# Side-chain replacements in a minibinder against thioredoxin

The target was thioredoxin.

Target sequence: MSEILEIDDDGFEKDVLNSDKPVVVDFWAPWCGPCRAIGPIVEELEATYGNTVKFVKVNVDENPVTPSKYGIKAIPTLIFFKDGKIADQITGMVSKSKLEAAIKAL

Starting binder sequence: SLVDEFLRYLRRLLRLFAREEDEKSREVAEMARRAIRAVEYFRHIMTREDMKTMVRVFRDEARRKLGEVPEDAERLMDEILRFLNQ

This is the structural model for those sequences.
Amino acid sequence: MSEILEIDDDGFEKDVLNSDKPVVVDFWAPWCGPCRAIGPIVEELEATYGNTVKFVKVNVDENPVTPSKYGIKAIPTLIFFKDGKIADQITGMVSKSKLEAAIKAL
Amino acid sequence: SLVDEFLRYLRRLLRLFAREEDEKSREVAEMARRAIRAVEYFRHIMTREDMKTMVRVFRDEARRKLGEVPEDAERLMDEILRFLNQ
């Protein structure tokens, strides 16, 4: 089961933009096979880096405003925020090592 | 196209739930509206299998919320899945 906080459009500013820690945002949907495949990788990374980096996910079926605002045209997409600004963005199936490198650069 | 036919099915499904005035049926109708928006937004990447999964997730959640899904809505969801299995 995921330990990753699920947030909605209304909570995005508070939980991501105003976070005092860097934030990894996972844009996903239940129907998206690759999104489900990357989930365990994100959970492993949260287990390792969760004390210093906040991990959240946004269900794009339930929360259309945030994906539209950030131009999310494919899923999964992970956006890496630092100090309320986008630091990096990775779209599609990627390796754990690529995601880890992006996290370490925050 | 496949996506256009799927959207037509989803709009039929929306209309069946939108006619009911109770709160739970309104929630299911809103679920259908969100599904339609997702298909419209992500149509260029959605596969037939993704569409089947979307219908199954919708059906499971509708059953959970309503307990008894209207018979015509159940038949329509079965029809959509048969269409997608072709």

None of these binders was made or tested, and all structures and binding effects are computed predictions.

## Trial 1: Tyr41→Trp + Phe42→Ile

Under Tyr41→Trp + Phe42→Ile, predicted affinity fell sharply from the starting baseline. Both positions lay in the binder's second helix. Tyr41 had hydrogen-bonded to the backbone of target Ile72, while Phe42 had nestled against target Trp31, Val60, Lys73 and Ile75. The variant could not be placed reliably on the target. Losing either the hydroxyl or the flat ring at position 42 may have been responsible.

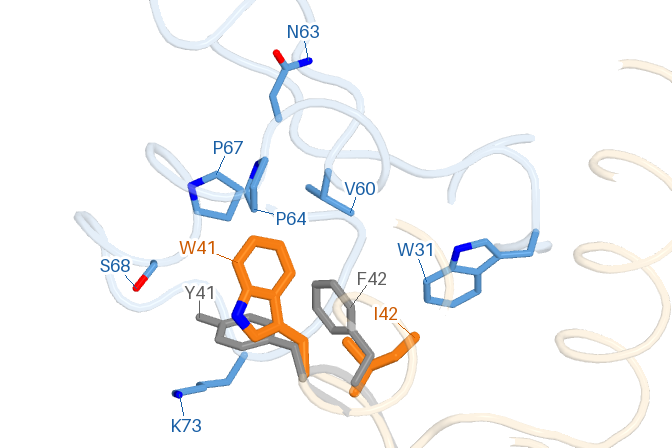
Tyr41→Trp + Phe42→Ile laid onto the earlier design's pose near target Trp31, Val60 and Lys73, with old side chains gray, new ones orange and target residues blue. The close-ups each come from a single predicted structure, whose polar contacts are dashed; only those that persist from model to model count as bonds in the text.

## Trial 2: Ala38→Arg + Met54→Gln

For Ala38→Arg + Met54→Gln, the prediction was much worse binding. Binder Ala38, in the second helix, had grazed target Asp61, and Met54, in the third, had rested on target Trp31. No dependable binding arrangement emerged. Arginine might have crowded the interface, or polar glutamine might have covered the tryptophan less well.

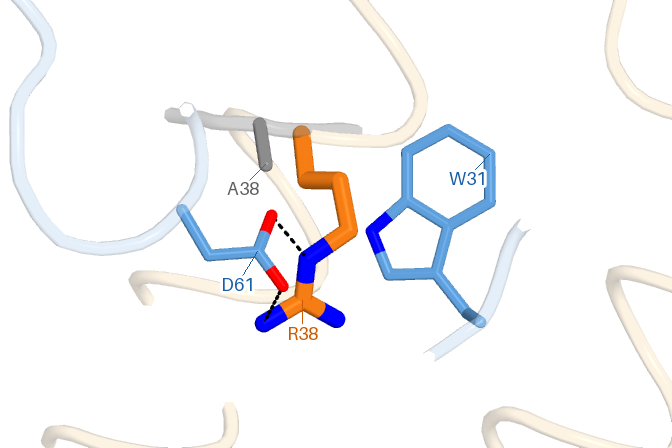
Ala38→Arg with target Trp31 and Asp61.

## Trial 3: Arg34→His + Ile45→Tyr

The modelled effect of Arg34→His + Ile45→Tyr on binding was detrimental. From the binder's second helix, Arg34 had lain against target Glu62 and Ile45 against target Ala74. The variant's position on the target was uncertain, so the shorter, mostly uncharged histidine and the bulkier tyrosine both remained possible causes.

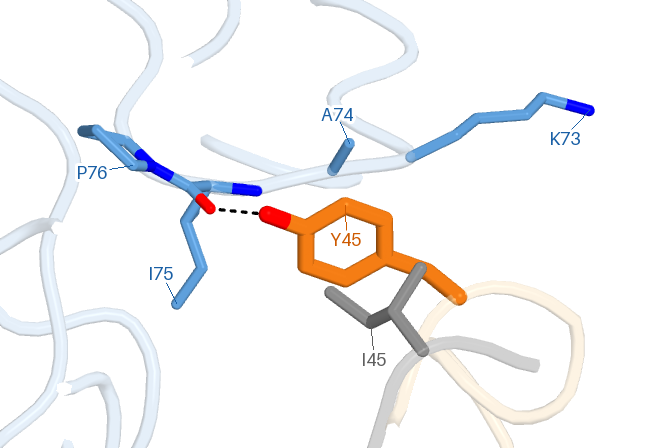
Ile45→Tyr with target Lys73, Ala74, Ile75 and Pro76.

## Trial 4: Ile45→Met + Thr53→Ala

In short, Ile45→Met + Thr53→Ala was predicted to bind better. Where binder Ile45 had met only target Ala74, methionine also reached target Trp31 and Ile75. Its flexible, unbranched chain probably followed this nonpolar surface more closely. In the binder's third helix, Ala53 kept threonine's contact with target Trp31, and alanine generally favors helices. Their separate contributions were unknown, and both entered the baseline.

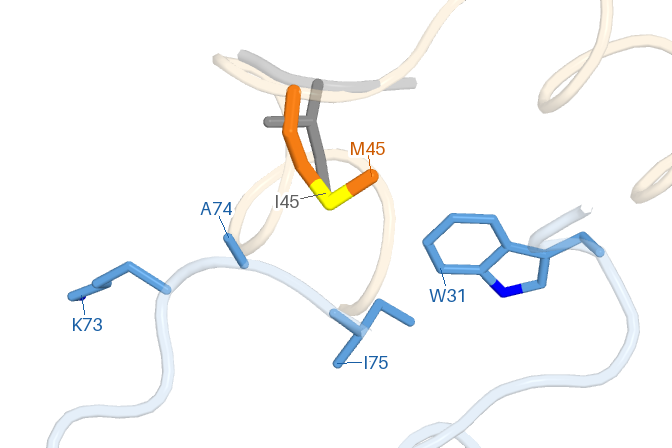
Ile45→Met with target Trp31, Ala74 and Ile75.

## Trial 5: Arg34→Asn

With Arg34→Asn, computed affinity went down. In the new baseline, binder Arg34 only brushed target Asp61 and Glu62, whereas asparagine settled against Asp61. The closer contact may not have compensated for removing a positive charge beside these acidic residues. Arginine was retained.

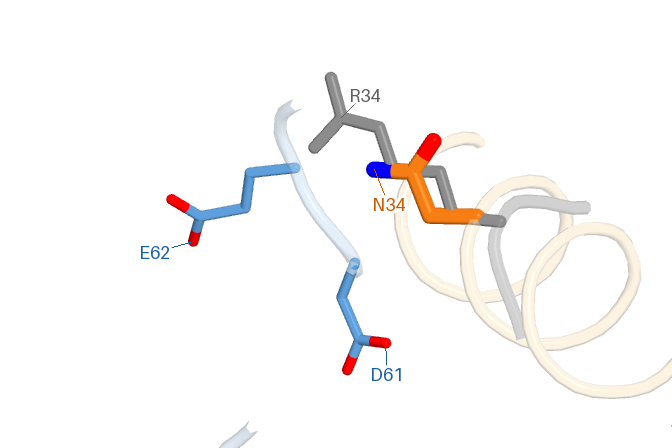
Arg34→Asn with target Asp61 and Glu62.

## Trial 6: Ala38→Leu

Ala38→Leu was judged much worse for predicted binding. Leucine turned alanine's glancing contact with target Asp61 into packing against target Val60 and Asp61. However, Val57 in the binder's third helix lost its contact with target Pro30. The added bulk seemingly wedged the partners apart, suggesting that position 38 had little room to spare.

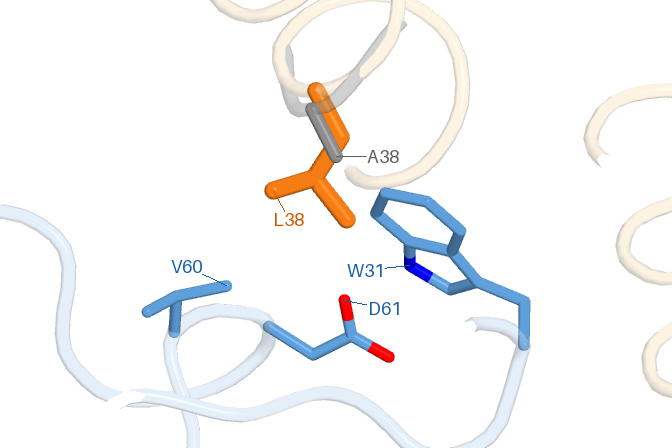
Ala38→Leu with target Trp31, Val60 and Asp61.

## Trial 7: Phe42→Trp

Phe42→Trp had an unfavorable effect on modelled binding. Tryptophan preserved the contacts that binder Phe42 made with target Trp31, Val60, Lys73, Ala74 and Ile75, and added target Ile72. The contacts therefore did not explain the decline, although the larger ring may have fitted awkwardly. Phenylalanine stayed.

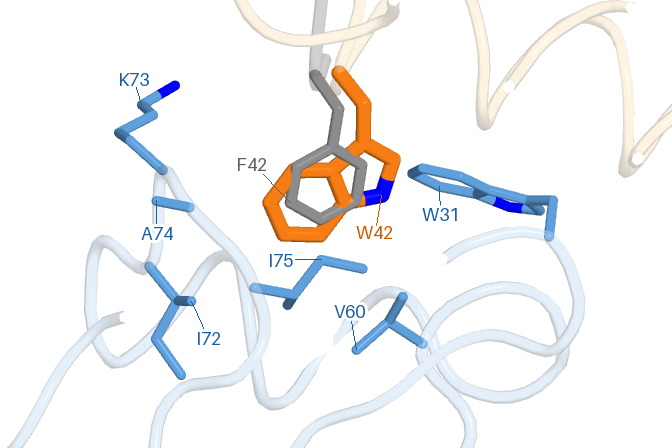
Phe42→Trp with target Trp31, Val60 and Ile72 through Ile75.

## Trial 8: Arg34→Lys + Met45→Tyr

The likely result of Arg34→Lys + Met45→Tyr was weaker predicted binding. Binder Lys34 formed a salt bridge with target Glu62, which arginine had only skimmed. Binder Tyr45, however, touched target Lys73 and Ala74 while giving up methionine's contacts with target Trp31 and Ile75. The lost nonpolar packing plausibly outweighed the new charge pair, and the baseline stood.

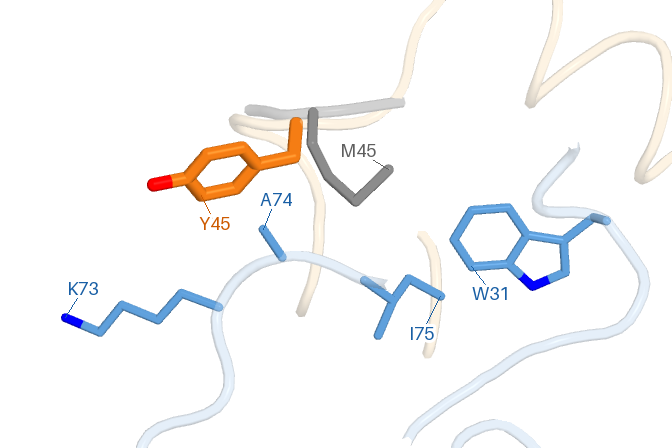
Met45→Tyr with target Trp31, Lys73, Ala74 and Ile75.

## Trial 9: Met46→Tyr + Ala53→Ile

Under Met46→Tyr + Ala53→Ile, expected affinity dropped steeply. Binder Met46, in the loop between the second and third helices, and binder Ala53 had both pressed against target Trp31. No reliable complex was obtained. A rigid ring and a branched chain may have overfilled the space around the tryptophan, though either alone could have been responsible.

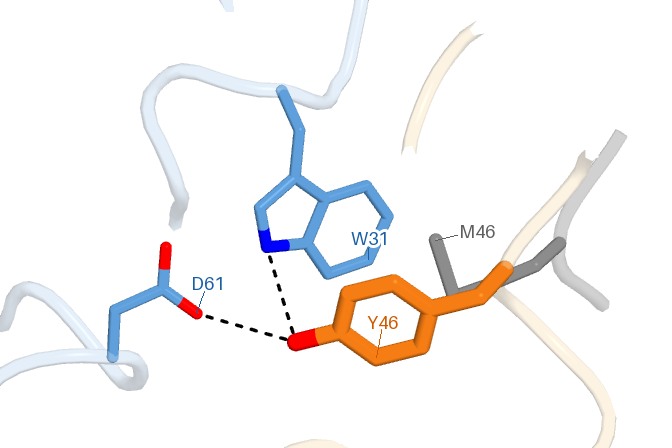
Met46→Tyr with target Trp31 and Asp61.

## Trial 10: Tyr41→Arg + Met46→Phe

The prediction for Tyr41→Arg + Met46→Phe was far poorer binding. In the baseline, binder Tyr41 hydrogen-bonded to the backbone at target Pro67 and Ile72 and leaned on target Ile72 and Lys73. The variant's placement was again doubtful. Arginine can donate hydrogen bonds too, so the ring replacing binder Met46 beside target Trp31 was at least as plausible a cause.

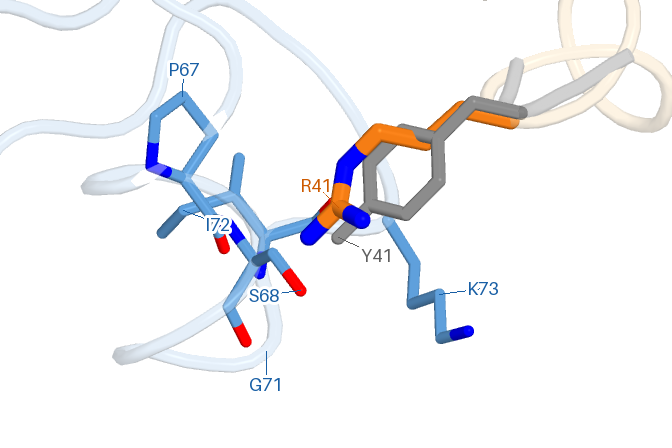
Tyr41→Arg with target Pro67, Ile72 and Lys73.

## Trial 11: Tyr41→Leu + Met46→Trp

The computed effect of Tyr41→Leu + Met46→Trp was strongly detrimental, and no trustworthy arrangement was found. Leucine's side chain could not reproduce the hydrogen bonds of binder Tyr41, and tryptophan brought considerable bulk to the binder loop facing target Trp31. Every aromatic tried at position 46 had now accompanied a large loss, but always alongside another replacement.

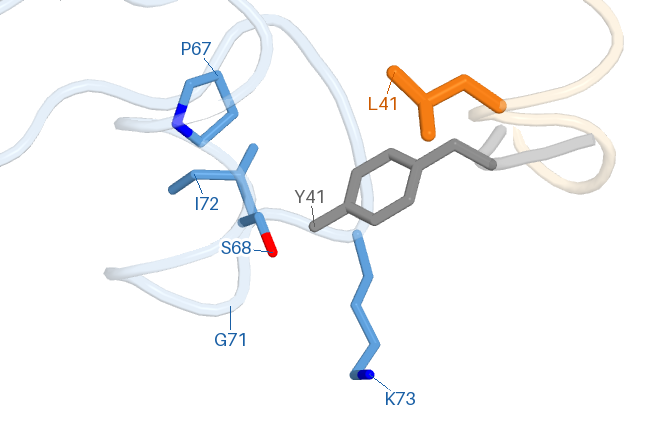
Tyr41→Leu with target Pro67, Ile72 and Lys73.

## Trial 12: Met31→Lys

Put briefly, Met31→Lys improved predicted binding. Met31, in the binder's second helix, had made no consistent contact with the target. Lysine formed a salt bridge with target Glu62, and binder Arg34, one turn along, gained one with the same glutamate. A long, positive side chain apparently extended the interface onto this acidic edge without disturbing the nonpolar core. Lys31 joined the baseline.

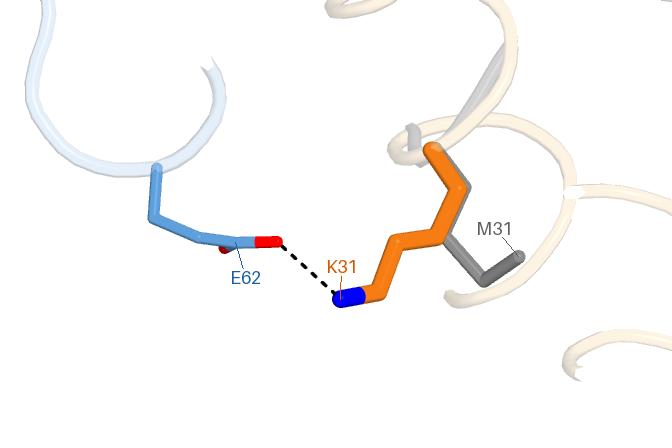
Met31→Lys with target Glu62.

## Trial 13: Lys31→Arg + Tyr41→Phe

With Lys31→Arg + Tyr41→Phe, modelled affinity declined. Binder Arg31 maintained the salt bridge to target Glu62. Binder Phe41 still lay against target Ile72 and Lys73 but, lacking a hydroxyl, lost the hydrogen bond to the Ile72 backbone. That bond was the likelier explanation, although an effect of arginine could not be excluded. Neither replacement was kept.

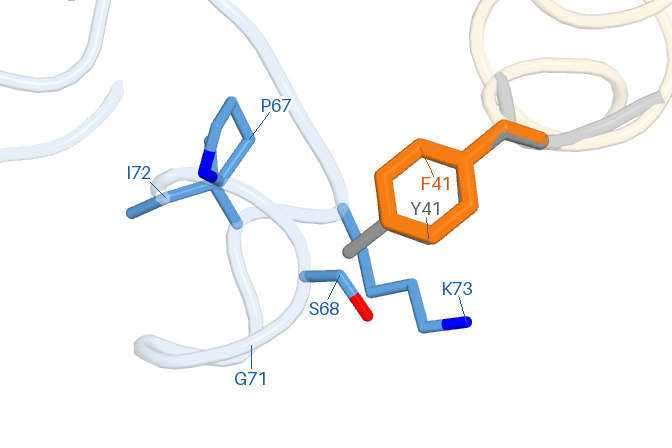
Tyr41→Phe with target Pro67, Ile72 and Lys73.

## Trial 14: Glu20→Arg + Arg34→Asn

For Glu20→Arg + Arg34→Asn, the prediction was better binding. Binder loop position 20 had no lasting target contact with either side chain. Binder Asn34 surrendered arginine's salt bridge and only grazed target Asp61 and Glu62, while binder Arg37 gained packing against target Pro64.

Arg34→Asn alone had been unfavorable in trial 5. Here, binder Lys31 may have made the charge at position 34 dispensable, or Arg20 may have helped indirectly; the contacts did not settle the matter. Both replacements were carried forward.

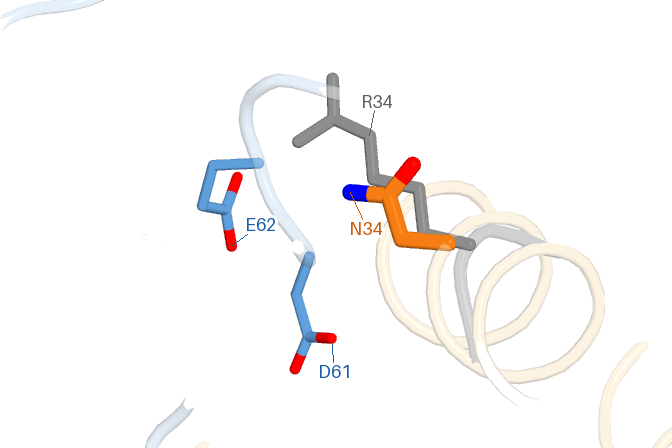
Arg34→Asn with target Asp61 and Glu62.

## Trial 15: Ala53→Phe + Met54→Lys

Ala53→Phe + Met54→Lys had a severely unfavorable effect on predicted binding. Both binder positions still touched target Trp31. Phe53 also reached target Pro30 and Arg36, and Lys54 formed a salt bridge with target Asp61, but binder Arg37 lost its contact with target Pro64. The large ring may have shifted the binder, or burying lysine's charge may have been costly. The baseline was unchanged.

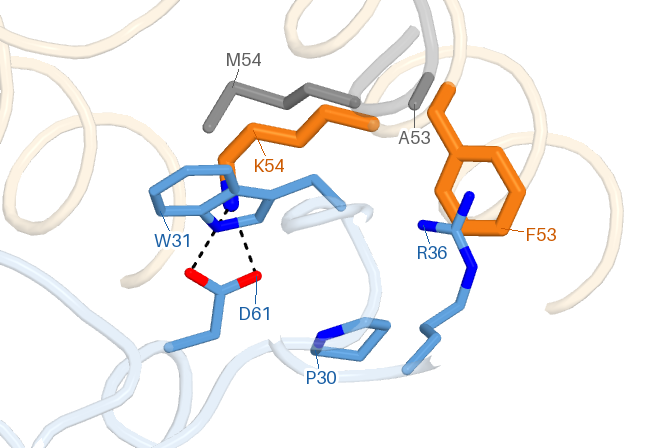
Ala53→Phe + Met54→Lys with target Pro30, Trp31, Arg36 and Asp61.

## Trial 16: Met54→Phe + Val57→Thr

The outlook for Met54→Phe + Val57→Thr was much weaker computed binding. Binder Phe54 remained against target Trp31, and binder Ala38 moved into contact with target Asp61, but binder Thr57 scarcely reached target Pro30, where valine had packed. Threonine's hydroxyl probably suited the proline ring less well than a methyl group, or the stiff phenylalanine altered the fit. Both were discarded.

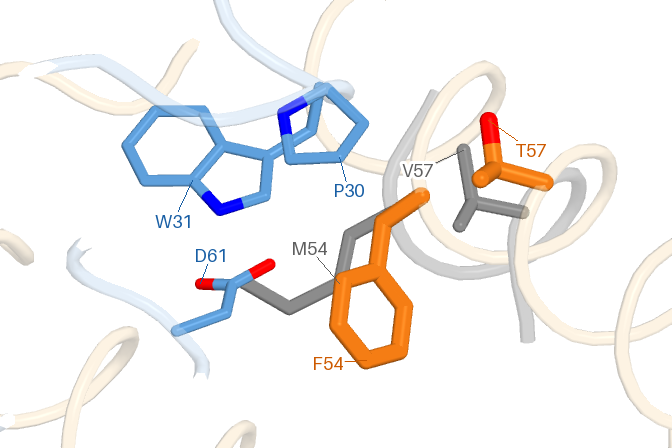
Met54→Phe + Val57→Thr with target Pro30, Trp31 and Asp61.

## Trial 17: Glu30→Gln + Tyr41→Lys + Phe42→Tyr

Under Glu30→Gln + Tyr41→Lys + Phe42→Tyr, predicted affinity rose. Position 30, in the binder's second helix, stayed out of regular contact with the target. Binder Lys41 lost tyrosine's packing and its bond to target Pro67 but kept a hydrogen bond to the backbone of target Ile72, suggesting that a well-placed donor mattered more than a ring.

Binder Tyr42 retained contacts with target Trp31, Val60, Lys73 and Ala74, though not Ile75. Binder Asp50, in the third helix, also gained a hydrogen bond to the backbone of target Gly33. No replacement could be credited individually, and all three were kept.

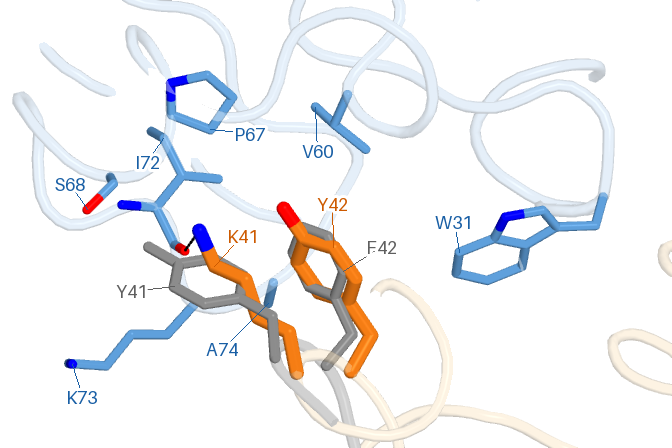
Tyr41→Lys + Phe42→Tyr with target Trp31, Val60, Ile72, Lys73 and Ala74.

## The resulting design

The design from trial 17 was the best overall, with a confidently modelled interface and far better predicted binding than the start. It carried Glu20→Arg + Glu30→Gln + Met31→Lys + Arg34→Asn + Tyr41→Lys + Phe42→Tyr + Ile45→Met + Thr53→Ala.

Final binder sequence: SLVDEFLRYLRRLLRLFARREDEKSREVAQKARNAIRAVEKYRHMMTREDMKAMVRVFRDEARRKLGEVPEDAERLMDEILRFLNQ

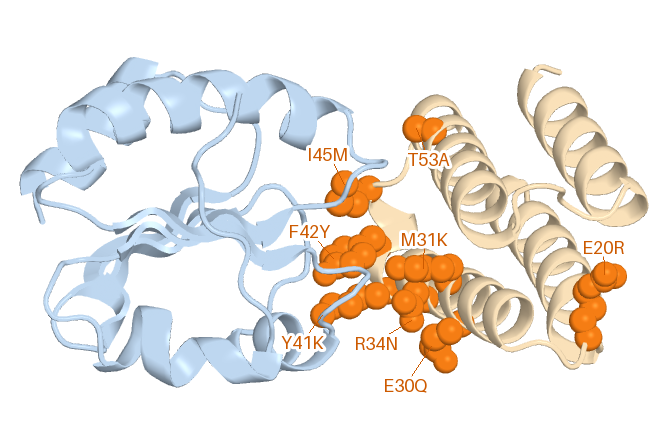
The whole final complex, with the target pale blue, the binder pale orange and side chains differing from the start as orange spheres.

## What thioredoxin wanted from a binder

The predictions favored a close-fitting, largely nonpolar cover for target Trp31, supplied by binder Tyr42, Met45, Met46, Asp50, Ala53 and Met54. Position 42 suited a single aromatic ring, and position 45 a flexible chain that also reached target Ala74 and Ile75. The best designs kept methionine at 46 and 54, small residues at 38 and 53, and valine at 57 against target Pro30.

Around this core, the predictions favored polar partners. Binder Lys31 paired with target Glu62, to which binder Asn34 also hydrogen-bonded in the final model. Binder Arg37 lay against target Pro64, and binder Arg37, Lys41 and Asp50 hydrogen-bonded to the target backbone at Asp61, Ile72 and Gly33, respectively.

The clearest things to avoid were added bulk at binder position 38 and tryptophan at 42. Paired replacements argued more tentatively against aromatics at 45 and 46, large residues at 53, exchanging Met54 or Val57, and removing the donor at 41. Extra contacts often accompanied weaker predicted binding, particularly when existing packing was lost.